# Reading a nanobody interface through its mutants

The target is a WYL domain-containing protein from Clostridiaceae, possibly a single domain of it.

Target sequence: MEVLLTPIEVVATFTQDGRISPVRFRILRPDFGNETFFIHQITRRQRQRLGKKLIDIYTCKGRVQDYDRIFELKHEIHSGRWFLYRI

Starting nanobody, numbered sequentially along the chain: QVQLQESGGGLEQPGGSLRLSCATSGVSSSNAKRGWYRQAPGKQRELVATFIDVDEAYYADFVEGRFTISRDNAKNTVYLQMNGLRPEDTAVYYCHAFGFGSSRSRFGSYWGQGTQVTVSS

This is the structural model for those sequences.
């Protein structure tokens, strides 16, 4: 999987114990409209410290176009920004 | 058909500078983001710099402020200005586009052939 860092819009649920579960994301497509991608399963959650940034990495299975894919989402905790990190 | 062609690599001394260029066709900057990766012998290809928004770029930690990514949309060209070169920067540098190309292109990655950068120790 290649590192990409594509900014994404994410819809997530928050549980009472404070877990964040991303459910779907969108990638901006100005010429073709936004495309939404659904997350079927989160298989791994990792928290990393990268310098002074706190980052969560989510390993996911979901459908991308016509194929089931494994991909990683990155959440920068302090900025609130989300990225399609690897696919 | 998406095409990416790198140029500007070569041999340089430590502390020197190079400017890499990548001419792209078959992809619009609004549908795909572009960046630079490198691969040293025996290592996996790694991200050097990429655009993440219209006016925003990400740089790998090892760049340490030495490289600058830029673009000329009229020429459909992306650049990497490399200053303060070090022997550990020796690698093949690849231009990369990610996203959607033309309406017939699949979502994914597109790569150039690469350009060699060599920094003598």
């Amino acid at each position: 999987m290649e590192v990409l860092l594509t900014p994404i819009e994410v819809v997530a649920t928050f549980t009472q114990d404070g877990r964040i579960s991303p459910v779907r994301f969108r990638i901006l497509r100005p010429d073709f409209g936004n495309e939404t991608f659904f997350i079927h399963q989160i298989t791994r959650r990792q928290r990393q410290r990268l310098g002074k940034k706190l980052i969560d990495i989510y390993t996911c299975k979901g459908r991308v176009q016509d194929y089931d894919r494994i991909f990683e989402l990155k959440h920068e905790i302090h900025s609130g920004r989300w990225f399609l990190y690897r696919i | 058909q998406v095409q990416l062609q790198e140029s500007g690599g070569g041999l340089e001394q430590p502390g020197g500078s190079l400017r890499l260029s990548c001419a792209t066709s078959g992809v619009s900057s609004s549908n795909a983001k572009r960046g630079w990766y490198r691969q040293a012998p025996g290592k996996q290809r790694e991200l050097v710099a990429t655009f993440i928004d219209v006016d925003e770029a990400y740089y790998a930690d090892f760049v340490e402020g030495r490289f600058t990514i830029s673009r000329d949309n009229a020429k459909n060209t992306v650049y990497l200005q490399m200053n303060g070169l070090r022997p550990e920067d020796t690698a093949v540098y690849y231009c990369h586009a990610f996203g959607f190309g033309s309406s017939r292109s699949r979502f994914g990655s597109y790569w150039g052939q690469g350009t060699q950068v060599t920094v003598s120790s």

All structures here are computed, as is every verdict on whether a change helps or harms binding; nothing was measured.

## 1. R106K+F107E

What happens when CDR3 takes R106K+F107E?

Result: The mutant is predicted to destabilize the complex severely. In the starting design, R106 leans on target Y67, while F107 covers target I27, V64 and Q65 and makes a backbone hydrogen bond to Q65. The mutant cannot be placed reliably, plausibly because glutamate brings charge to a largely greasy patch.

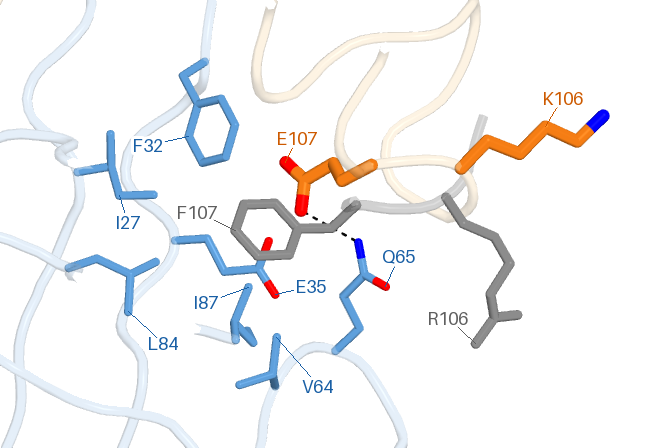
R106K+F107E near target I27, V64 and Q65, with old side chains gray, new ones orange and target residues blue. Each close-up shows one of several predicted models, with close polar atoms joined by dashes; only those that persist from model to model count as bonds in the text.

## 2. K33F+I52N

How does the nanobody fare with K33F+I52N, in CDR1 and CDR2?

Result: It is far less likely to bind, by the model, and its placement becomes uncertain. K33 hydrogen-bonds to the backbone of target L4 and rests against target T6, while I52 touches target L5. Phenylalanine cannot donate that bond and asparagine is a poor partner for leucine, so either could be responsible.

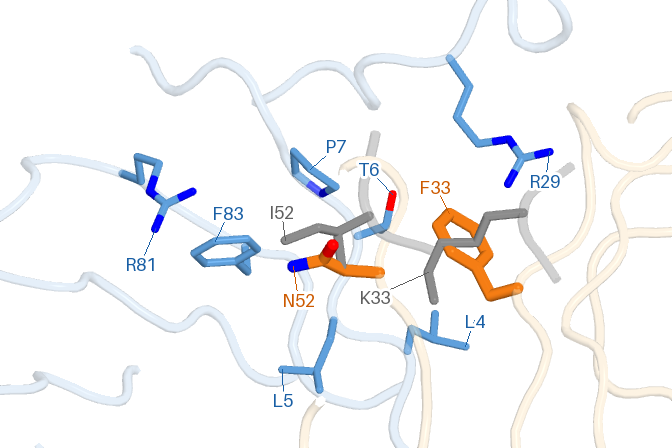
K33F+I52N beside target L4, L5 and T6.

## 3. S30I+E56Y

What follows from S30I in CDR1 together with E56Y in CDR2?

Result: A weaker binder is expected, with no dependable binding position. S30 hydrogen-bonds to target D31, and E56 forms a salt bridge with target R81. Neither new side chain can reproduce its predecessor's interaction.

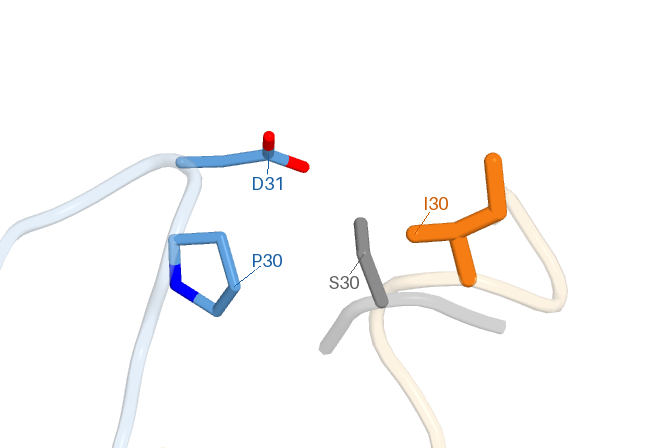
S30I near target P30 and D31, with the mutant laid onto the earlier design's pose.

## 4. S30Y+F100Y

What do two tyrosines, S30Y+F100Y, do in CDR1 and CDR3?

Result: The mutant scores about level with the starting design and is set aside. Y30 trades the hydrogen bond to target D31 for contact with target P30. Y100 keeps the phenylalanine's contact with target R29 and adds a hydrogen bond to target E35. Gain and loss may cancel.

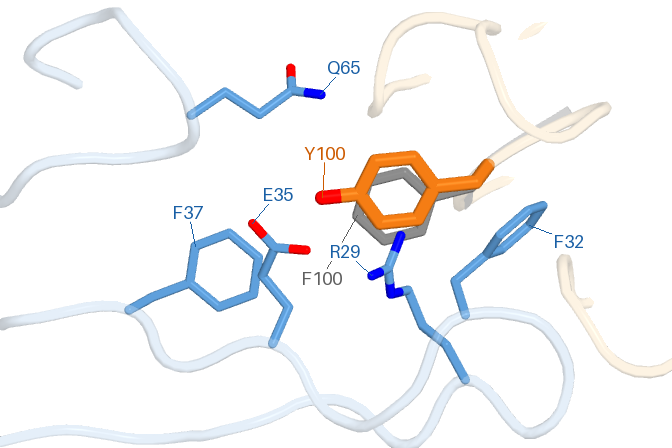
F100Y among target R29, F32 and E35.

## 5. I52R+F98A

Where does I52R+F98A, spanning CDR2 and CDR3, leave the design?

Result: It scores far below the running best, and the model cannot settle on a complex. F98 normally nestles against target L4, L84 and I87, a hydrophobic cluster that alanine is probably too small to cover. Arginine also introduces charge where I52 meets target L5.

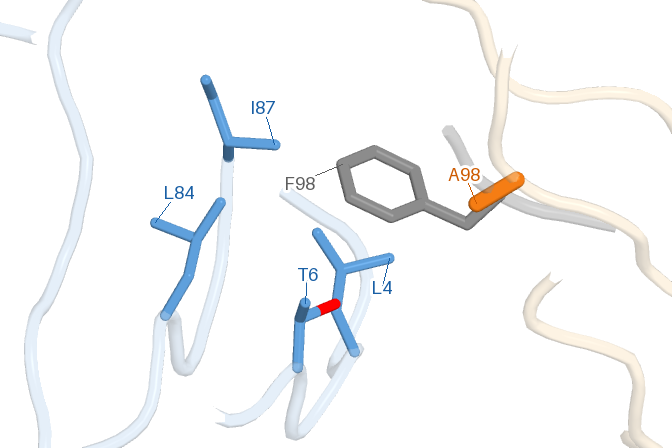
F98A near target L4, L84 and I87, with the mutant superimposed on the earlier design's pose.

## 6. K33R+F100G

What is the effect of K33R in CDR1 with F100G in CDR3?

Result: The pair is predicted to destabilize the complex greatly, leaving its geometry unresolved. Arginine keeps the charge of K33, but its broader tip may fit poorly at the backbone of target L4. Glycine removes the ring lying against target R29 and probably loosens the loop.

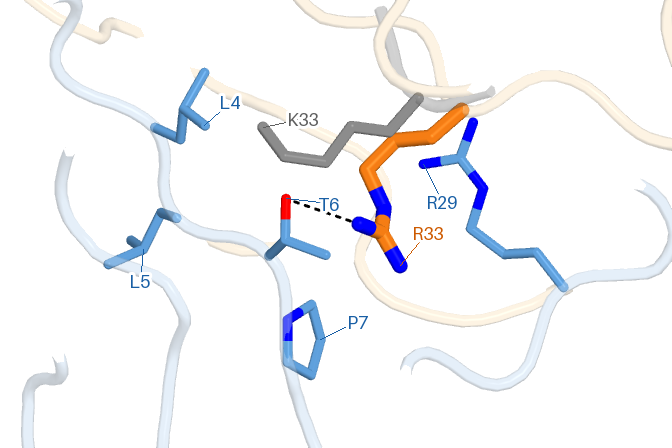
K33R beside target L4, L5 and T6.

## 7. S28D+H96Y

How does S28D+H96Y, in CDR1 and CDR3, compare?

Result: By the model, binding becomes much less likely, and no trustworthy arrangement emerges. S28 only grazes target D31, and H96 only grazes target L4, so lost contacts explain little. Repulsion between aspartates or crowding by tyrosine is possible.

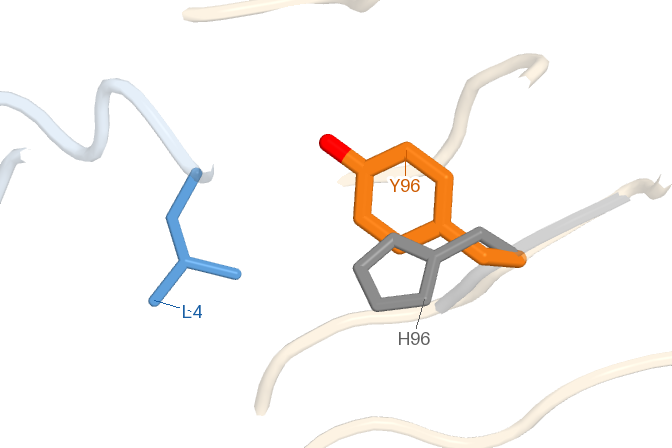
H96Y near target L4, with the mutant overlaid on the earlier design's pose.

## 8. K33T+G101S

What comes of K33T in CDR1 and G101S in CDR3?

Result: The mutant is expected to be a weaker binder, and where it sits is unclear. Threonine is probably too short to reach the backbone of target L4 as lysine does. G101 merely brushes target F32, though replacing a glycine can also restrict a loop.

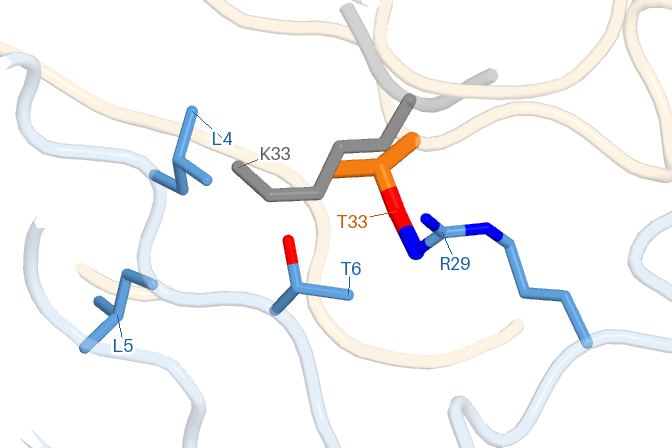
K33T near target L4 and T6.

## 9. N31D+R106K

How does the model judge N31D in CDR1 combined with R106K in CDR3?

Result: Predicted stability is essentially unchanged, so neither replacement stays. N31 touches target D31; the new aspartate also reaches target R29 and F32 and hydrogen-bonds to the backbone of target D31, but sits near that residue's like charge. K106 gives up target Y67 and only skims target Q65, while framework L47 loses target V3. Lysine's tolerance here points toward F107E as the problem in mutant 1.

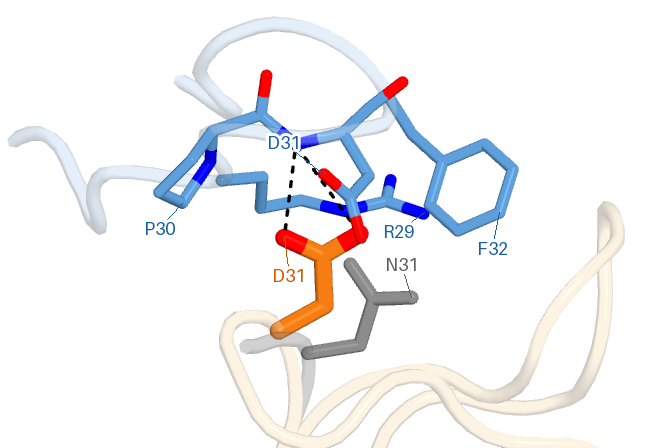
N31D among target R29, D31 and F32.

## 10. F100V+G101M

What do the neighbouring CDR3 replacements F100V+G101M bring?

Result: The mutant is about as likely to bind, by the model, and is not kept. V100 shifts from target R29 to target D31 and F32, while M101 loses glycine's faint touch on F32 and finds no lasting partner. Position 100 apparently can manage without a ring.

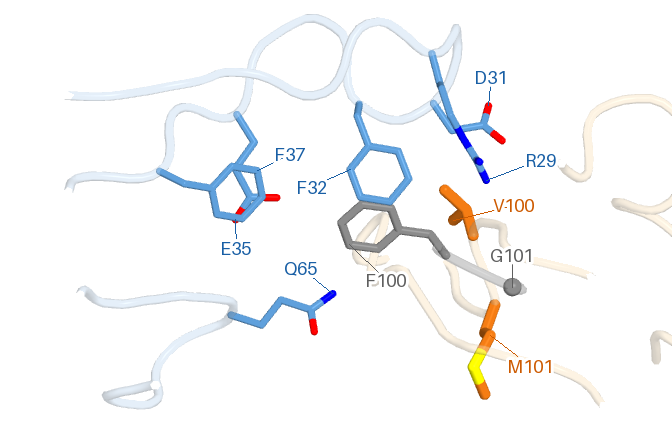
F100V+G101M near target R29, D31 and F32.

## 11. S30I+F98Y

What happens with S30I in CDR1 and F98Y in CDR3?

Result: A much weaker binder is expected, without a credible docked position. Tyrosine would bring a hydroxyl toward target L4, L84 and I87, where it may lack a partner. Isoleucine forfeits the hydrogen bond to target D31 and also appears in mutant 3, so the blame is unsettled.

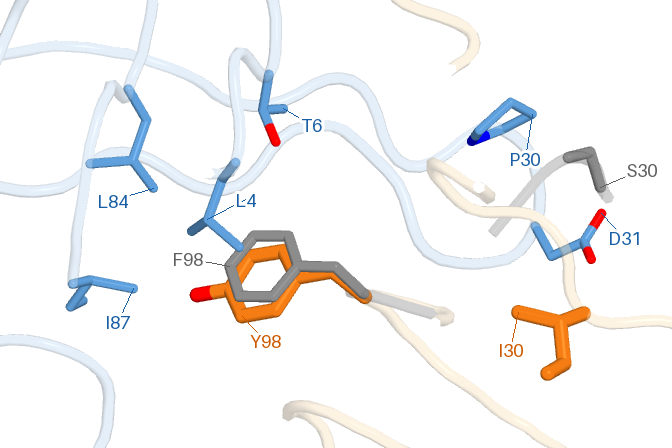
S30I+F98Y near target D31, L4, L84 and I87, with the mutant laid onto the earlier design's pose.

## 12. F98W+S109T

How does CDR3 respond to F98W+S109T?

Result: The mutant scores below the running best and cannot be positioned with confidence. S109 has only glancing contact with target L4. Tryptophan stays hydrophobic but may be too bulky for the site F98 fills among target L4, L84 and I87.

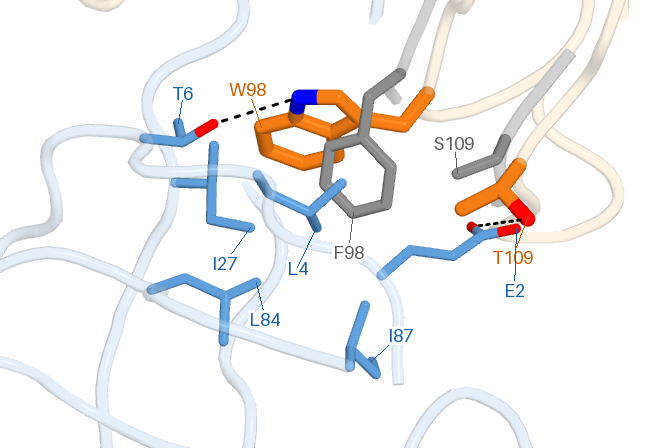
F98W+S109T near target L4, L84 and I87.

## 13. K33Y+R106S

What does K33Y in CDR1 do alongside R106S in CDR3?

Result: The combination is predicted to destabilize the complex, whose arrangement becomes doubtful. Serine is probably too short to reach target Y67 as R106 does. Tyrosine's rigid ring may be unable to follow lysine's path past target T6 to the backbone of target L4.

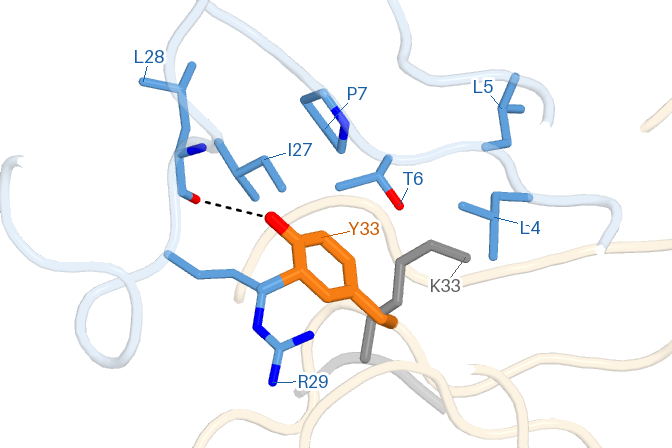
K33Y beside target L4, L5 and T6.

## 14. F100Y+F107L

What is the outcome of F100Y+F107L, both in CDR3?

Result: The pair is predicted to stabilize the complex and becomes the running best. Y100 retains target R29, adds contact with target F32 and hydrogen-bonds to target E35. L107 keeps target I27 and the backbone bond to target Q65, exchanging target V64 for F37. The new hydrogen bond and altered hydrophobic fit may both help, but neither replacement is tested alone.

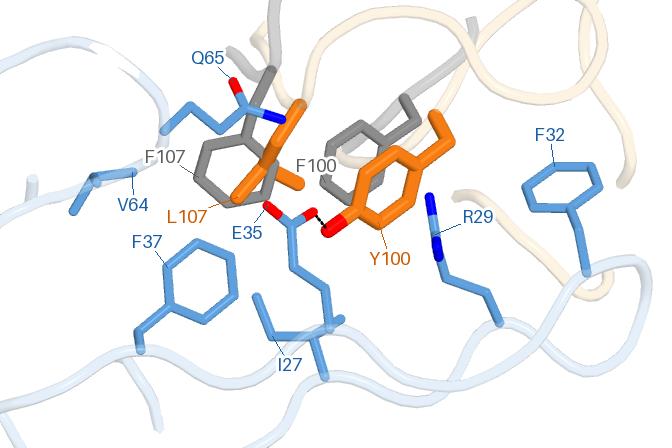
F100Y+F107L among target I27, R29, E35, F37 and Q65.

## 15. R104V+R106S

On this new background, what does R104V+R106S do in CDR3?

Result: It scores roughly even with the running best and is dropped. R104 lies against target F32, whereas valine just brushes target R29. R106 now only skims target Q65 and Y67, and serine still skims Q65. Neither arginine seems essential here.

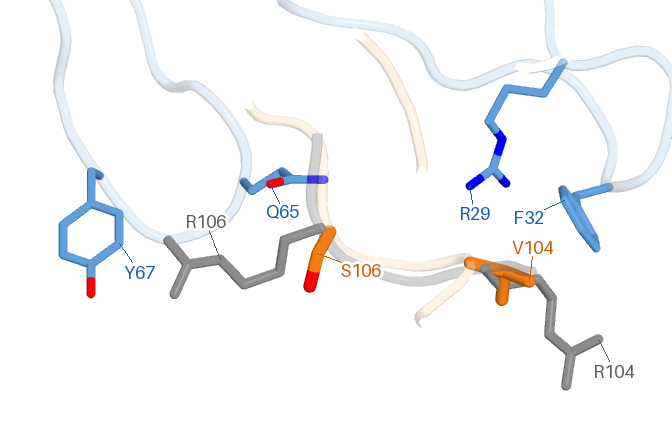
R104V+R106S near target R29, F32, Q65 and Y67.

## 16. R104L+R106L

What if the same positions take R104L+R106L?

Result: The mutant is far less likely to bind, by the model, and has no reliable placement. The arginines' contacts with target F32, Q65 and Y67 do not explain this, since the previous mutant does without both side chains. Two leucines might favor a different loop shape.

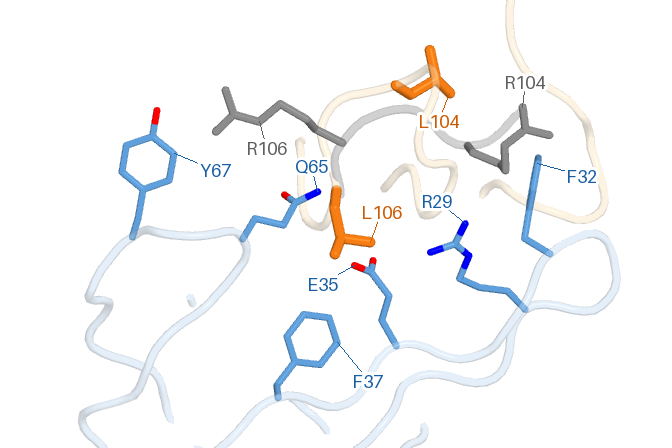
R104L+R106L near target F32, Q65 and Y67.

## 17. I52L+S103Y

How does I52L in CDR2 fare with S103Y in CDR3?

Result: This is expected to be a stronger binder, and both replacements join the running best. I52 touches target L5 and F83; L52 holds only L5 in this model. Y103 meets target F32, where serine had no persistent contact. Elsewhere, S30 gains target P30, N31 bonds to the backbone of target D31, and R106 settles against target Q65, so the benefit may be distributed.

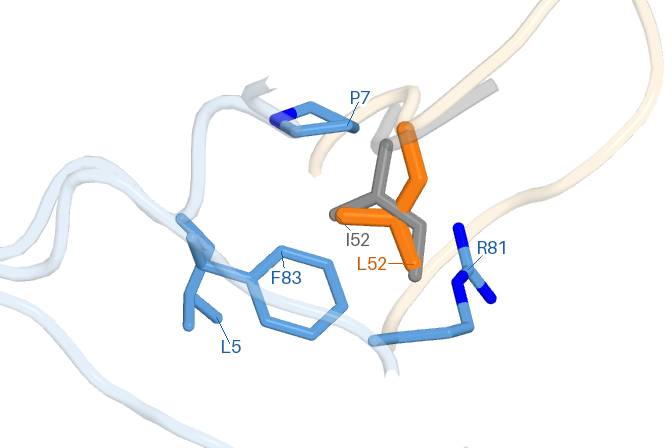
I52L beside target L5 and F83.

## 18. N31T+K33T

What do two threonines, N31T+K33T, do in CDR1?

Result: The mutant scores well below the running best, by a large margin, and no clear complex forms in the model. N31 touches target F32 and hydrogen-bonds to both the side chain and backbone of target D31, while K33 bonds to the backbone of target L4. Short, branched threonines probably cannot maintain this network.

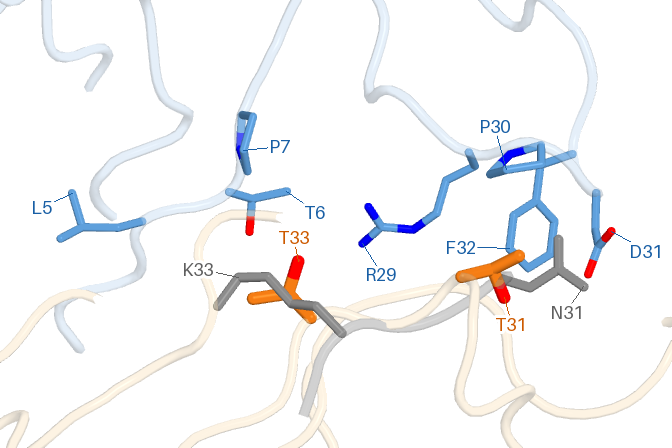
N31T+K33T near target T6, D31 and F32.

## 19. D53N+R104S

What results from D53N in CDR2 with R104S in CDR3?

Result: The mutant is more likely to bind, by the model, and both replacements are kept. N53 lightly touches target R81, where aspartate had no stable contact, and position 104 stays clear of the target before and after. S105 gains a backbone hydrogen bond to target Q65, while CDR1 loses its S28 bond to target D31, its N31 bond to that residue's backbone and its S30 contact with target P30. The direct contacts do not explain the gain; the loops may have resettled.

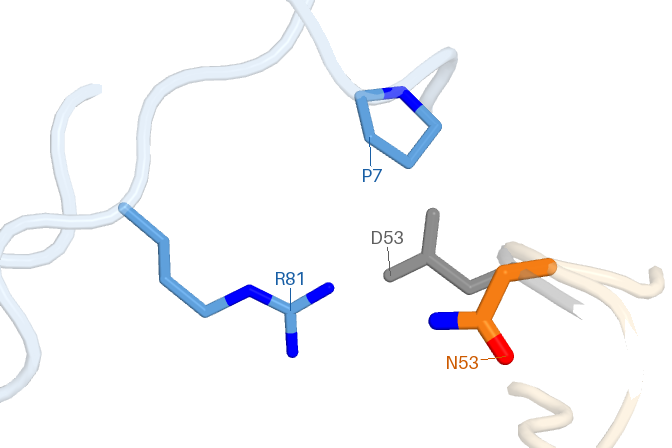
D53N near target P7 and R81.

## What this target wants

The best design overall is mutant 19, carrying I52L+D53N+F100Y+S103Y+R104S+L107 in place of F107. It is expected to be a far stronger binder than the starting nanobody, though its interface is predicted with only moderate confidence.

Final sequence: QVQLQESGGGLEQPGGSLRLSCATSGVSSSNAKRGWYRQAPGKQRELVATFLNVDEAYYADFVEGRFTISRDNAKNTVYLQMNGLRPEDTAVYYCHAFGYGSYSSRLGSYWGQGTQVTVSS

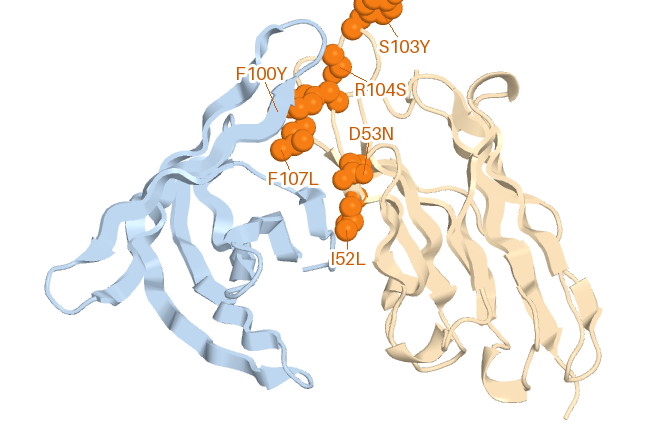
The final complex, with the target pale blue, the nanobody pale orange and side chains differing from the start as orange spheres.

The predictions favor hydrophobic side chains of suitable size at three nanobody positions: F98 against target L4, T6, L84 and I87; L52 against target L5 and F83; and L107 against target I27 and F37. Framework W111 rests on target E2, and Y58 adds cover for target L5.

Polar contacts surround these. The model favors the long, flexible K33 for reaching the backbone of target L4, E56 opposite target R81, and Y100 for lying along target R29 while bonding to target E35. Framework Y37 bonds to the backbone of target V3, and S105 and L107 make backbone bonds to target Q65. R106 ends in a salt bridge with target D66, although earlier designs tolerate lysine or serine there.

Every mutant that replaces K33 or F98 scores lower. The predictions also discourage polar or charged side chains at 52, glutamate at 107, glycine at 100, isoleucine at 30 and paired leucines at 104 and 106. Because replacements always come in pairs, these preferences remain inferences about individual positions.